The target is an Hpt domain-containing protein from Eggerthellaceae.

Target sequence: MTTLEQAYHELGCDYEGVTNRLMGDALIARFVGKFFEDESFAKLGEALAAQDVKAAFMAAHTLKGVCQNLGLDNLYAPSSELTEVLRAGSLEGADELYAKVAAEYRKTKEVLTPCLQ

Starting minibinder sequence: MTKNEEAIAALRGLMAMVAPSEKEAHRVAREFISRLQKGEKVSLEEFKELLKLATLFSFFKEVWVEEWEKILKSN

Predicted structure:
């Protein structure tokens, strides 16, 4: 069983920073739970498969902003890189960046989900 | 912690999510904090109006509404 602090540290994320913003573990867990229910990650994958650069940009930008607010630095970094590629209207290198985003999203969900109980 | 102290903490947490450039939202939040420090109340309706001023993801706004409701209902 992993505490929220241990989970953030395992992910390489700044637990102190998010706690200073969000008052404690209970509220952070509620925000994280809502994040995992959100469609932004699924929409990103769908948009990239459809080669819809504008939809992919909106989804990546949303994902980036959520990660910033929740202190999910591991997922924020590749999401930010992907956002900038898509902002430029390009799909060049997007598949590799998406693979990184997907890997970090899966890891983040796996590590944090037990803490939401 | 008193209801007003919990409400102040919640407002500060919310405003940490709101860009500094959203000056009207920050001004209203500071006004609400001042009222709470004086022992006054901030209704759910007033809090929701602040949320309309703020640019936040909708599911974050949902969490903040739930948090405010809990503060108002605590005994």
């Amino acid at each position: 069983m992993t505490t929220l602090e241990q989970a953030y540290h395992e992910l390489g994320c700044d637990y102190e920073g998010v706690t200073n913003r969000l008052m404690g573990d209970a509220l952070i867990a509620r925000f994280v739970g809502k994040f995992f229910e959100d469609e932004s990650f699924a929409k990103l994958g769908e948009a990239l498969a459809a080669q819809d650069v504008k939809a992919a940009f909106m989804a990546a930008h949303t994902l980036k902003g959520v990660c910033q607010n929740l202190g999910l630095d591991n997922l924020y970094a590749p999401s930010s890189e992907l956002t900038e590629v898509l902002r430029a209207g390009s799909l060049e290198g997007a598949d590799e960046l998406y693979a990184k985003v997907a890997a970090e999203y899966r890891k983040t969900k796996e590590v944090l989900t037990p803490c939401l109980q | 912690m008193t209801k007003n102290e919990e409400a102040i903490a919640a407002l500060r947490g919310l405003m940490a999510m709101v860009a500094p450039s959203e000056k009207e939202a920050h001004r209203v939040a500071r006004e609400f904090i001042s009222r709470l420090q004086k022992g006054e109340k901030v209704s759910l309706e007033e809090f929701k109006e602040l949320l309309k001023l703020a640019t936040l993801f909708s599911f974050f706004k949902e969490v903040w509404v739930e948090e405010w409701e809990k503060i108002l209902k605590s005994n």

Every structure and outcome described here is computed, and none has been measured in the laboratory.

## Candidate 1: F59Y/E62Y

In binder helix 4, Phe59 rests against the target's Lys34, Phe35, Asp38 and Val66, while Glu62 forms a salt bridge with that same lysine. F59Y/E62Y is predicted to impair binding, so the starting design remains the parent sequence. The candidate has no reliable placement on the target. Adding a hydroxyl to a packed ring and removing a charge pair could each be costly.

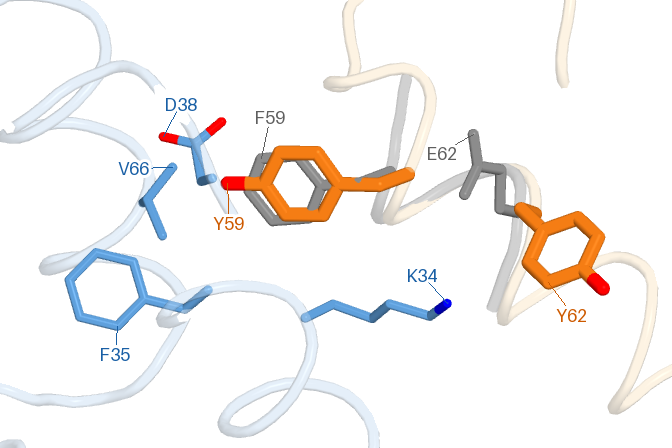
F59Y/E62Y beside target Lys34, Phe35, Asp38 and Val66, with old side chains in gray, new ones in orange and target residues in blue. In every panel, a dashed line is a polar contact in that particular model; a bond that most other predictions lack is treated as absent in the text.

## Candidate 2: F57Y/F60D

Phe57, in a binder loop, lies against target Thr62, Gly65 and Val66. Phe60, in binder helix 4, meets target Phe31, Val66, Asn69 and Leu70. Introduced into the parent sequence, F57Y/F60D produces a predicted loss in binding and is dropped. The new contacts are uncertain. Burying aspartate among mostly nonpolar residues is a plausible cause, though the mutations are not tested separately.

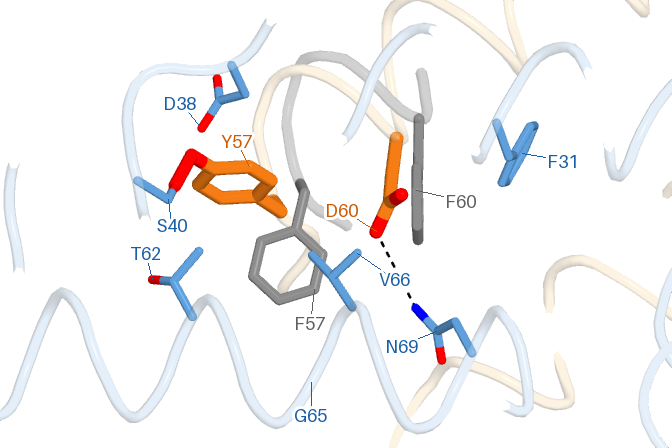
F57Y/F60D near target Phe31, Thr62, Gly65, Val66 and Asn69.

## Candidate 3: F57S/V63E

The binder's loop residue Phe57 changes along with Val63, which sits in helix 4 against target Arg30, Phe31 and Lys34. With F57S/V63E introduced, modelled affinity falls, and the parent sequence stands. No dependable binding arrangement emerges. Glutamate might seem suited to arginine and lysine neighbors, but valine probably uses their hydrocarbon stems and the adjacent ring, where a charge would fit poorly. The serine may also contribute.

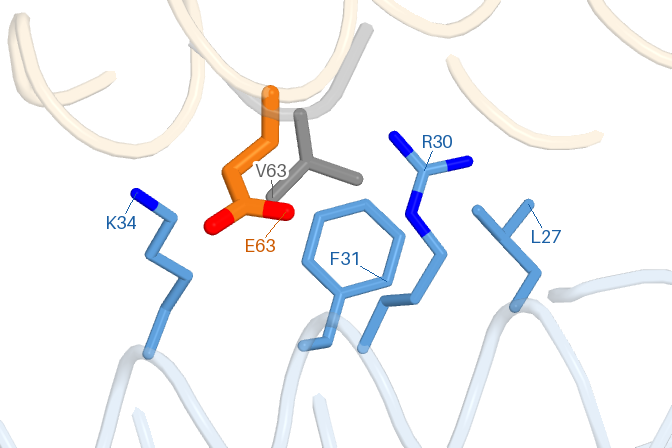
V63E laid onto the parent pose, with target Leu27, Arg30, Phe31 and Lys34.

## Candidate 4: F57S/E66D

The same loop mutation is now paired with a shortening of Glu66, the helix 4 residue that forms a salt bridge with target Arg30. F57S/E66D weakens predicted binding and is set aside. The binder's position is again unclear. Aspartate keeps the charge but may lack the reach for that bridge, although its effect cannot be separated from the serine's.

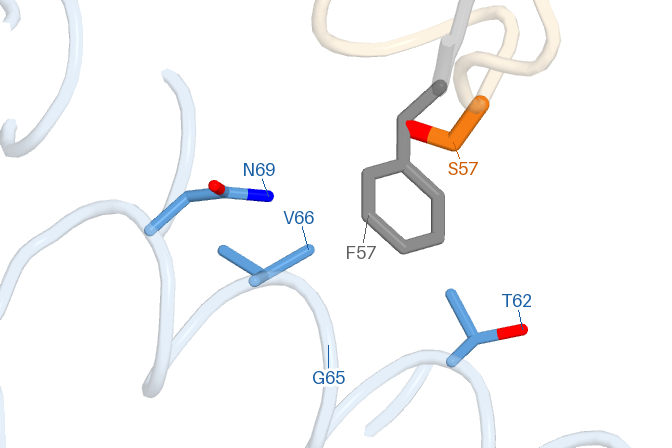
F57S beside target Thr62, Gly65, Val66 and Asn69.

## Candidate 5: A9V/W64V

Ala9 in binder helix 1 only grazes target Met23, whereas Trp64 in helix 4 covers target Leu27 and Phe31. Placed in the parent sequence, A9V/W64V brings a loss in computed binding and is not kept. There is no trustworthy pose to inspect, but valine is much smaller than tryptophan and may leave that nonpolar patch uncovered.

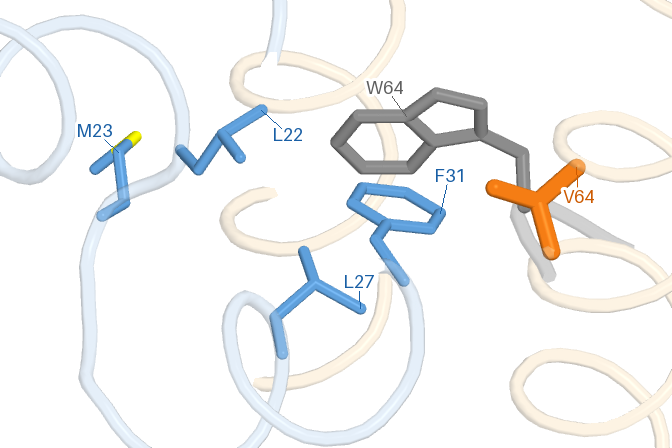
W64V with target Leu22, Met23, Leu27 and Phe31.

## Candidate 6: F57P

Here binder Phe57, the loop residue lying on target Thr62, Gly65 and Val66, changes alone. With F57P introduced, predicted affinity rises sharply, and this candidate becomes the parent sequence.

Pro57 only brushes target Thr62 and Val66, while binder Ala9 now settles against target Met23. Local contact has shrunk, so the gain probably has another source. Proline restricts the backbone and may hold the loop in a shape that presents the helices better. A large side chain touching the target is not necessarily helping.

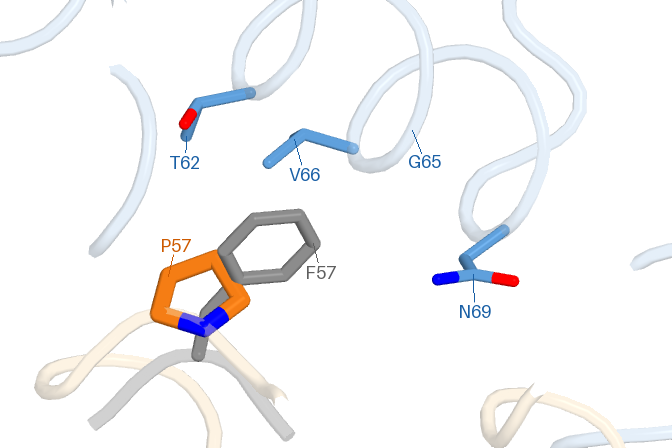
F57P beside target Thr62, Gly65, Val66 and Asn69.

## Candidate 7: A16S/E67K

In the new parent sequence, Ala16 of helix 1 contacts target Arg21, and Glu67 of helix 4 contacts target Leu27. A16S/E67K improves predicted binding, and both mutations are carried forward.

Ser16 makes only glancing contact with target Arg21 and Asn69, while Lys67 spans target Met23 and Leu27. Lysine's long hydrocarbon stem plausibly suits these nonpolar residues better than glutamate does. Still, the gain belongs to the pair, since neither mutation is made alone.

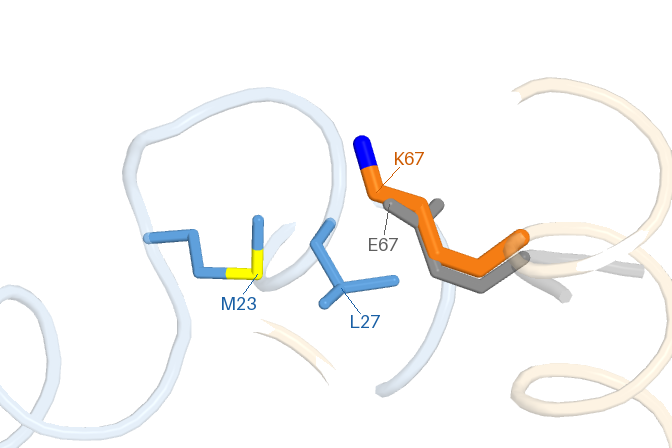
E67K with target Met23 and Leu27.

## Candidate 8: A9S

Binder Ala9 now lies against target Met23. Introduced into the parent sequence, A9S produces essentially no change in predicted binding, so alanine stays. Ser9 keeps the same contact, which suggests that either small side chain serves here and the hydroxyl adds little.

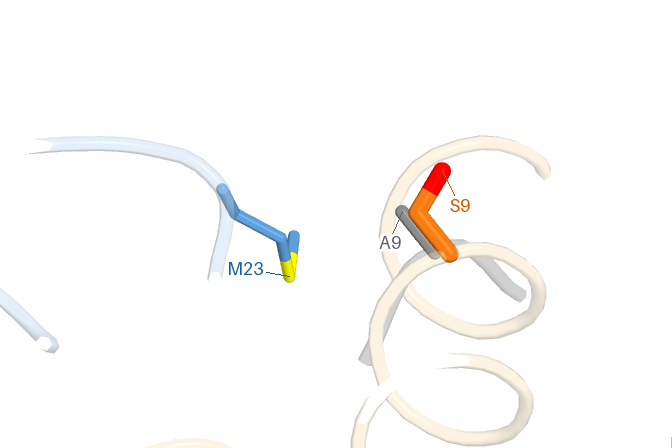
A9S beside target Met23.

## Candidate 9: G13W

Gly13 in binder helix 1 is just within reach of target Arg21. With G13W introduced, computed affinity falls steeply, and glycine is retained. The candidate cannot be placed on the target with confidence. Sparse contact at a glycine need not mean spare room: the helix probably passes too close to the target to admit tryptophan.

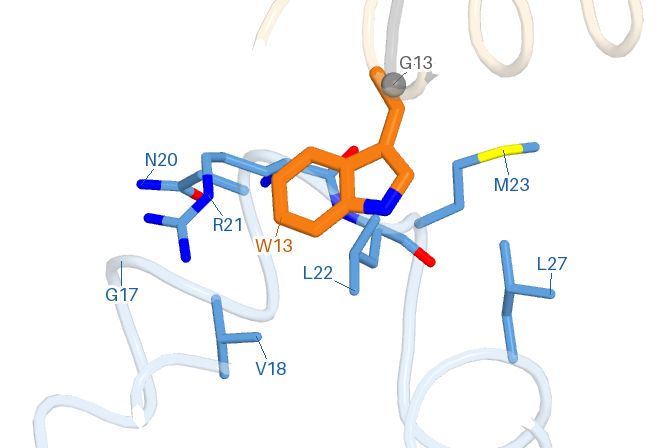
G13W laid onto the parent pose, near target Asn20, Arg21, Leu22 and Met23.

## Candidate 10: F59R/V63F

Binder Phe59 and Val63 both touch target Lys34, the former also meeting target Phe35 and the latter target Phe31. F59R/V63F severely impairs modelled binding and is discarded.

The binder adopts a different pose, with Arg59 against target Asn20 and Arg21, and Phe63 against target Gln68 and Asn69. A charge in place of one ring, extra bulk at the other position, or both may make the original fit untenable.

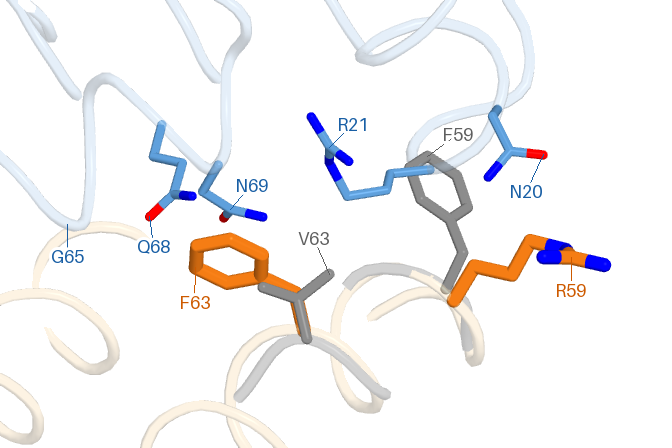
F59R/V63F with the parent binder laid onto the candidate's pose, near target Asn20, Arg21, Gln68 and Asn69.

## Candidate 11: F59Y/V63M

The same two binder residues flanking target Lys34 now receive chemically milder replacements. In the parent sequence, F59Y/V63M produces a large predicted loss in binding and is not adopted. No convincing pose results. Both candidates containing Tyr59 fare poorly, which hints that the hydroxyl is unwelcome, but methionine's extra length could equally be responsible here.

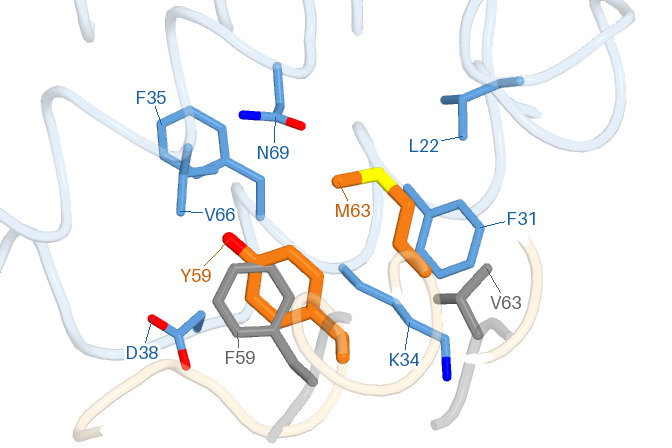
F59Y/V63M among target Phe31, Lys34, Phe35, Asp38 and Val66.

## Candidate 12: F59W/K67L

Binder Phe59 sits among target Lys34, Phe35, Asp38 and Val66, and binder Lys67 reaches target Met23 and Leu27. With F59W/K67L introduced, expected affinity drops sharply, leaving the parent sequence unchanged.

Trp59 keeps the same neighbors and adds a hydrogen bond to target Asp38. Leu67 retains target Leu27 but loses Met23. These modest differences do not explain so large a drop, and they show that an added hydrogen bond does not guarantee a better prediction.

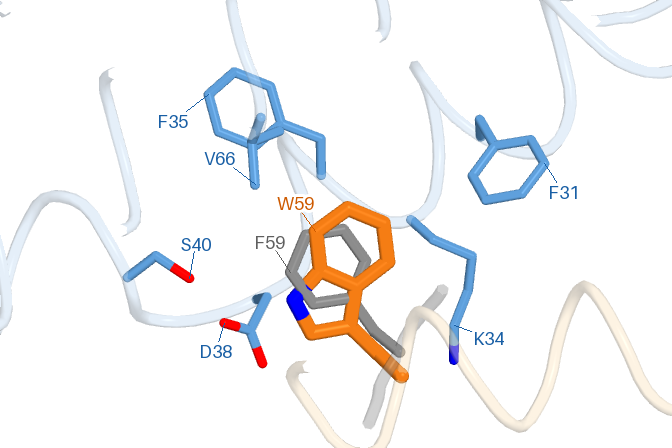
F59W with target Phe31, Lys34, Phe35, Asp38 and Val66.

## Candidate 13: M17T/W64F

Met17 in binder helix 1 contacts target Leu22, Phe31 and Asn69. Binder Trp64 shares this patch, touching target Leu22, Leu27 and Phe31. M17T/W64F greatly weakens predicted binding and is dropped.

The binder shifts. Thr17 lies against target Thr62 and Gly65, with a backbone hydrogen bond to target His61, and Phe64 meets target Asn69. Other contacts form, but binder Phe60 loses target Phe31 and Leu70, and binder Ala9 loses target Met23. The two larger side chains may together anchor the helices over the nonpolar patch.

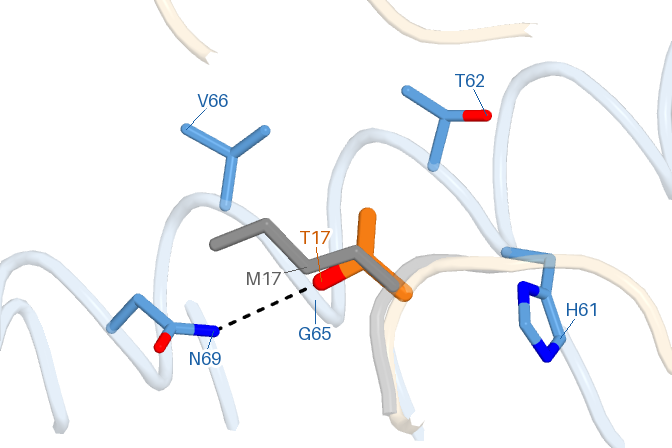
M17T with the parent binder laid onto the candidate's pose, near target His61, Thr62 and Gly65.

## Candidate 14: V63I

Binder Val63, nestled against target Arg30, Phe31 and Lys34, grows by a single carbon. Introduced into the parent sequence, V63I produces a large loss in computed binding, so valine stays.

Ile63 touches the same residues, but its binder neighbors suffer: Phe59 loses target Val66, Phe60 loses target Asn69, and Glu62 loses its salt bridge to target Lys34. The extra bulk probably nudges helix 4 out of its close fit. Even a conservative mutation can be disruptive where space is tight.

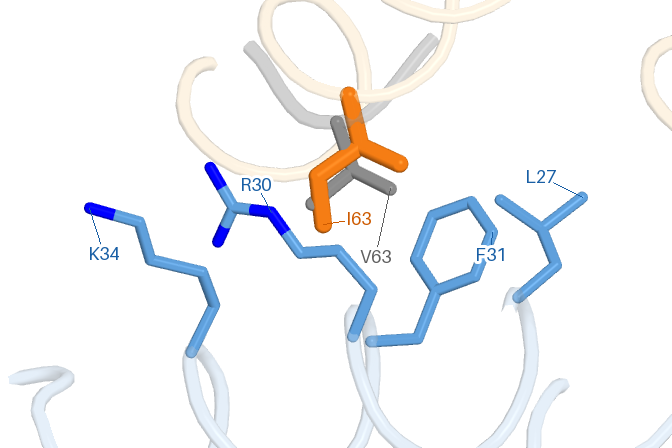
V63I beside target Leu27, Arg30, Phe31 and Lys34.

## Candidate 15: F59W/W64V

This pair enlarges binder Phe59, next to target Phe35, and shrinks binder Trp64, which covers target Leu22, Leu27 and Phe31. With F59W/W64V introduced, modelled affinity falls far below that of the parent sequence, which is kept. The binding geometry is unresolved. Each mutation has already appeared in an unfavorable pair, and bulk added at one site apparently cannot replace bulk removed at another.

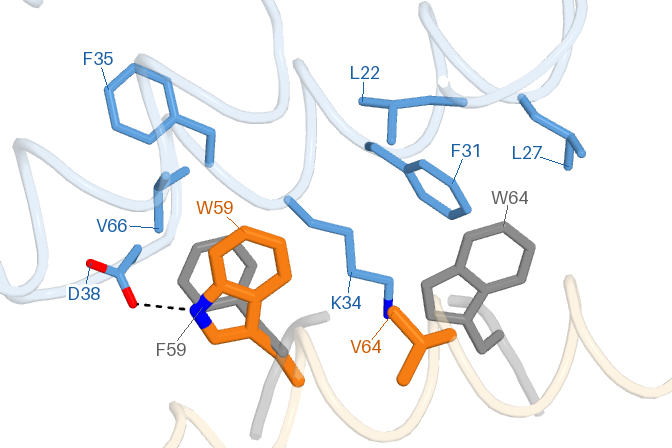
F59W/W64V with target Leu22, Leu27, Phe31, Lys34 and Phe35.

## Candidate 16: E66R/K67Q

Binder Glu66 pairs with target Arg30, while the adjacent Lys67 lies along target Met23 and Leu27. E66R/K67Q strongly impairs predicted binding and is set aside.

Arg66 finds no stable partner. Gln67 keeps target Leu27 and hydrogen bonds to target Arg30, but loses Met23. Binder Lys70 also ends up near that arginine. Trading a salt bridge for nearby positive charges likely costs more than the hydrogen bond returns.

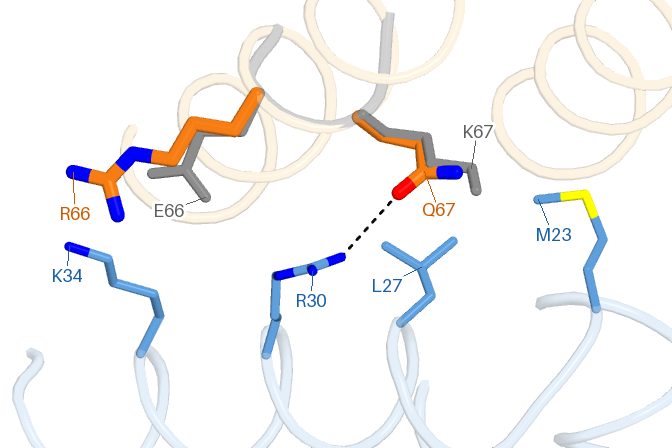
E66R/K67Q near target Met23, Leu27, Arg30 and Lys34.

## Candidate 17: G13V

Binder Gly13, which skims target Arg21, now receives a small branched side chain. G13V produces a predicted loss in binding relative to the parent sequence and is not kept.

Val13 contacts target Arg21, Leu22 and Met23. However, binder Met17 and Trp64 both lose target Leu22, and binder Lys67 loses target Met23. Valine seems to act as a wedge, consistent with the larger penalty for tryptophan here.

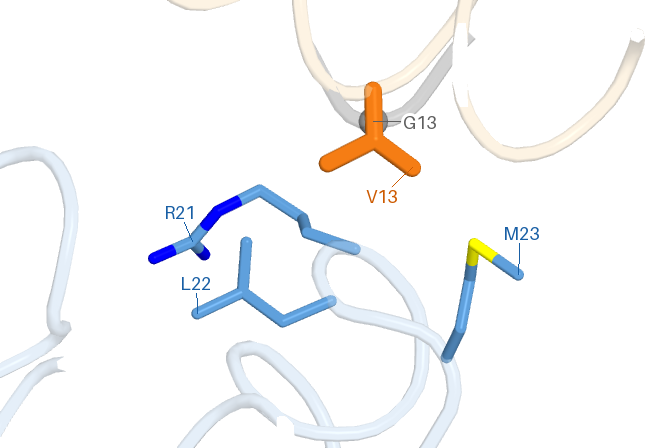
G13V beside target Arg21, Leu22 and Met23.

## Candidate 18: W64F/E66M

Binder Trp64 covers target Leu22, Leu27 and Phe31, and binder Glu66 holds the salt bridge to target Arg30. With W64F/E66M introduced, computed affinity plunges, and the parent sequence stands. The new contacts cannot be read reliably. The smaller ring and the missing negative charge are both plausible causes, in line with earlier candidates at these positions.

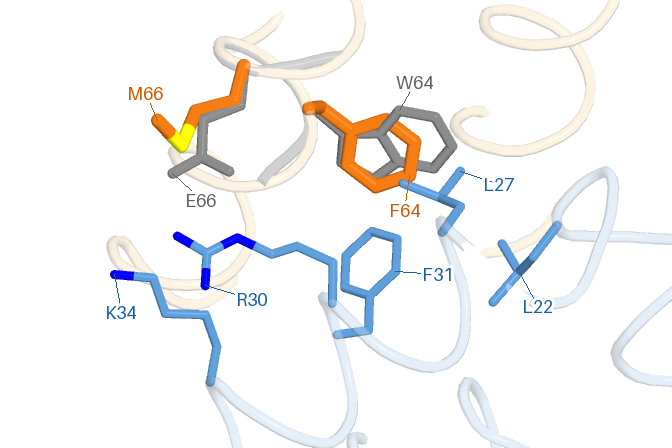
W64F/E66M laid onto the parent pose, with target Leu22, Leu27, Arg30 and Phe31.

## Candidate 19: S16Q

Ser16 in binder helix 1 lightly touches target Arg21 and Asn69. S16Q leaves predicted binding about where it is, so serine stays. Gln16 lies more fully against target Arg21 without evident benefit, suggesting a tolerant position that contributes little.

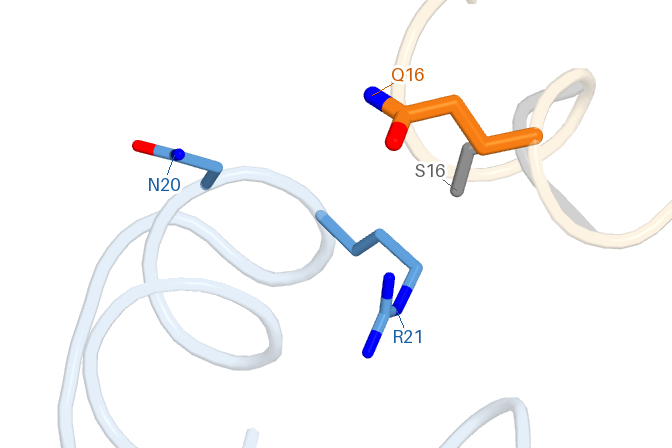
S16Q beside target Asn20 and Arg21.

## What the predictions favor

The best design is candidate 7, which carries A16S/F57P/E67K and is predicted to bind far better than the starting design.

Final sequence: MTKNEEAIAALRGLMSMVAPSEKEAHRVAREFISRLQKGEKVSLEEFKELLKLATLPSFFKEVWVEKWEKILKSN

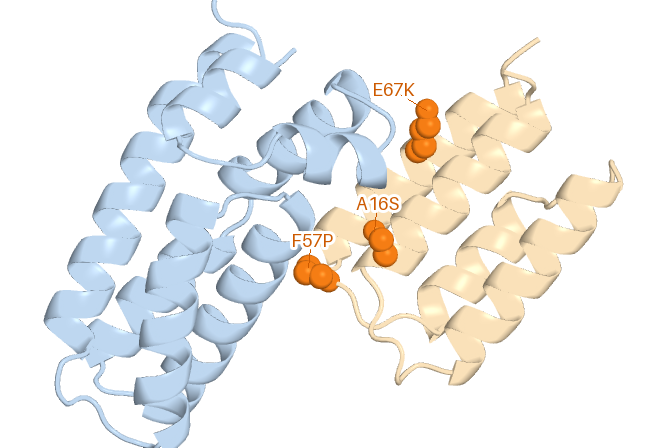
The final complex, with the target in pale blue, the binder in pale orange and the side chains changed by A16S/F57P/E67K as orange spheres.

The predictions favor a closely fitted nonpolar surface over the target's Leu22, Leu27, Phe31, Phe35, Val66 and Leu70. The binder supplies it with flexible Met17 from helix 1, and with aromatic Phe59, Phe60 and Trp64 and compact Val63 from helix 4. Candidates that resize these residues or add charge to them all fare worse, although only Val63 is tested alone.

Around that core, the favored binder has glutamates at positions 62 and 66 to pair with target Lys34 and Arg30, and a long lysine at 67 to reach target Met23 and Leu27. Proline at binder position 57 gives the clearest predicted gain, probably by shaping the loop. Binder position 9 accepts alanine or serine, and position 16 accepts serine or glutamine.

The predictions argue against added bulk at binder Gly13 or Val63, a smaller side chain in place of Trp64, and removing the acids that face the target's positive charges. They also disfavor new contacts that come at the expense of the existing packing.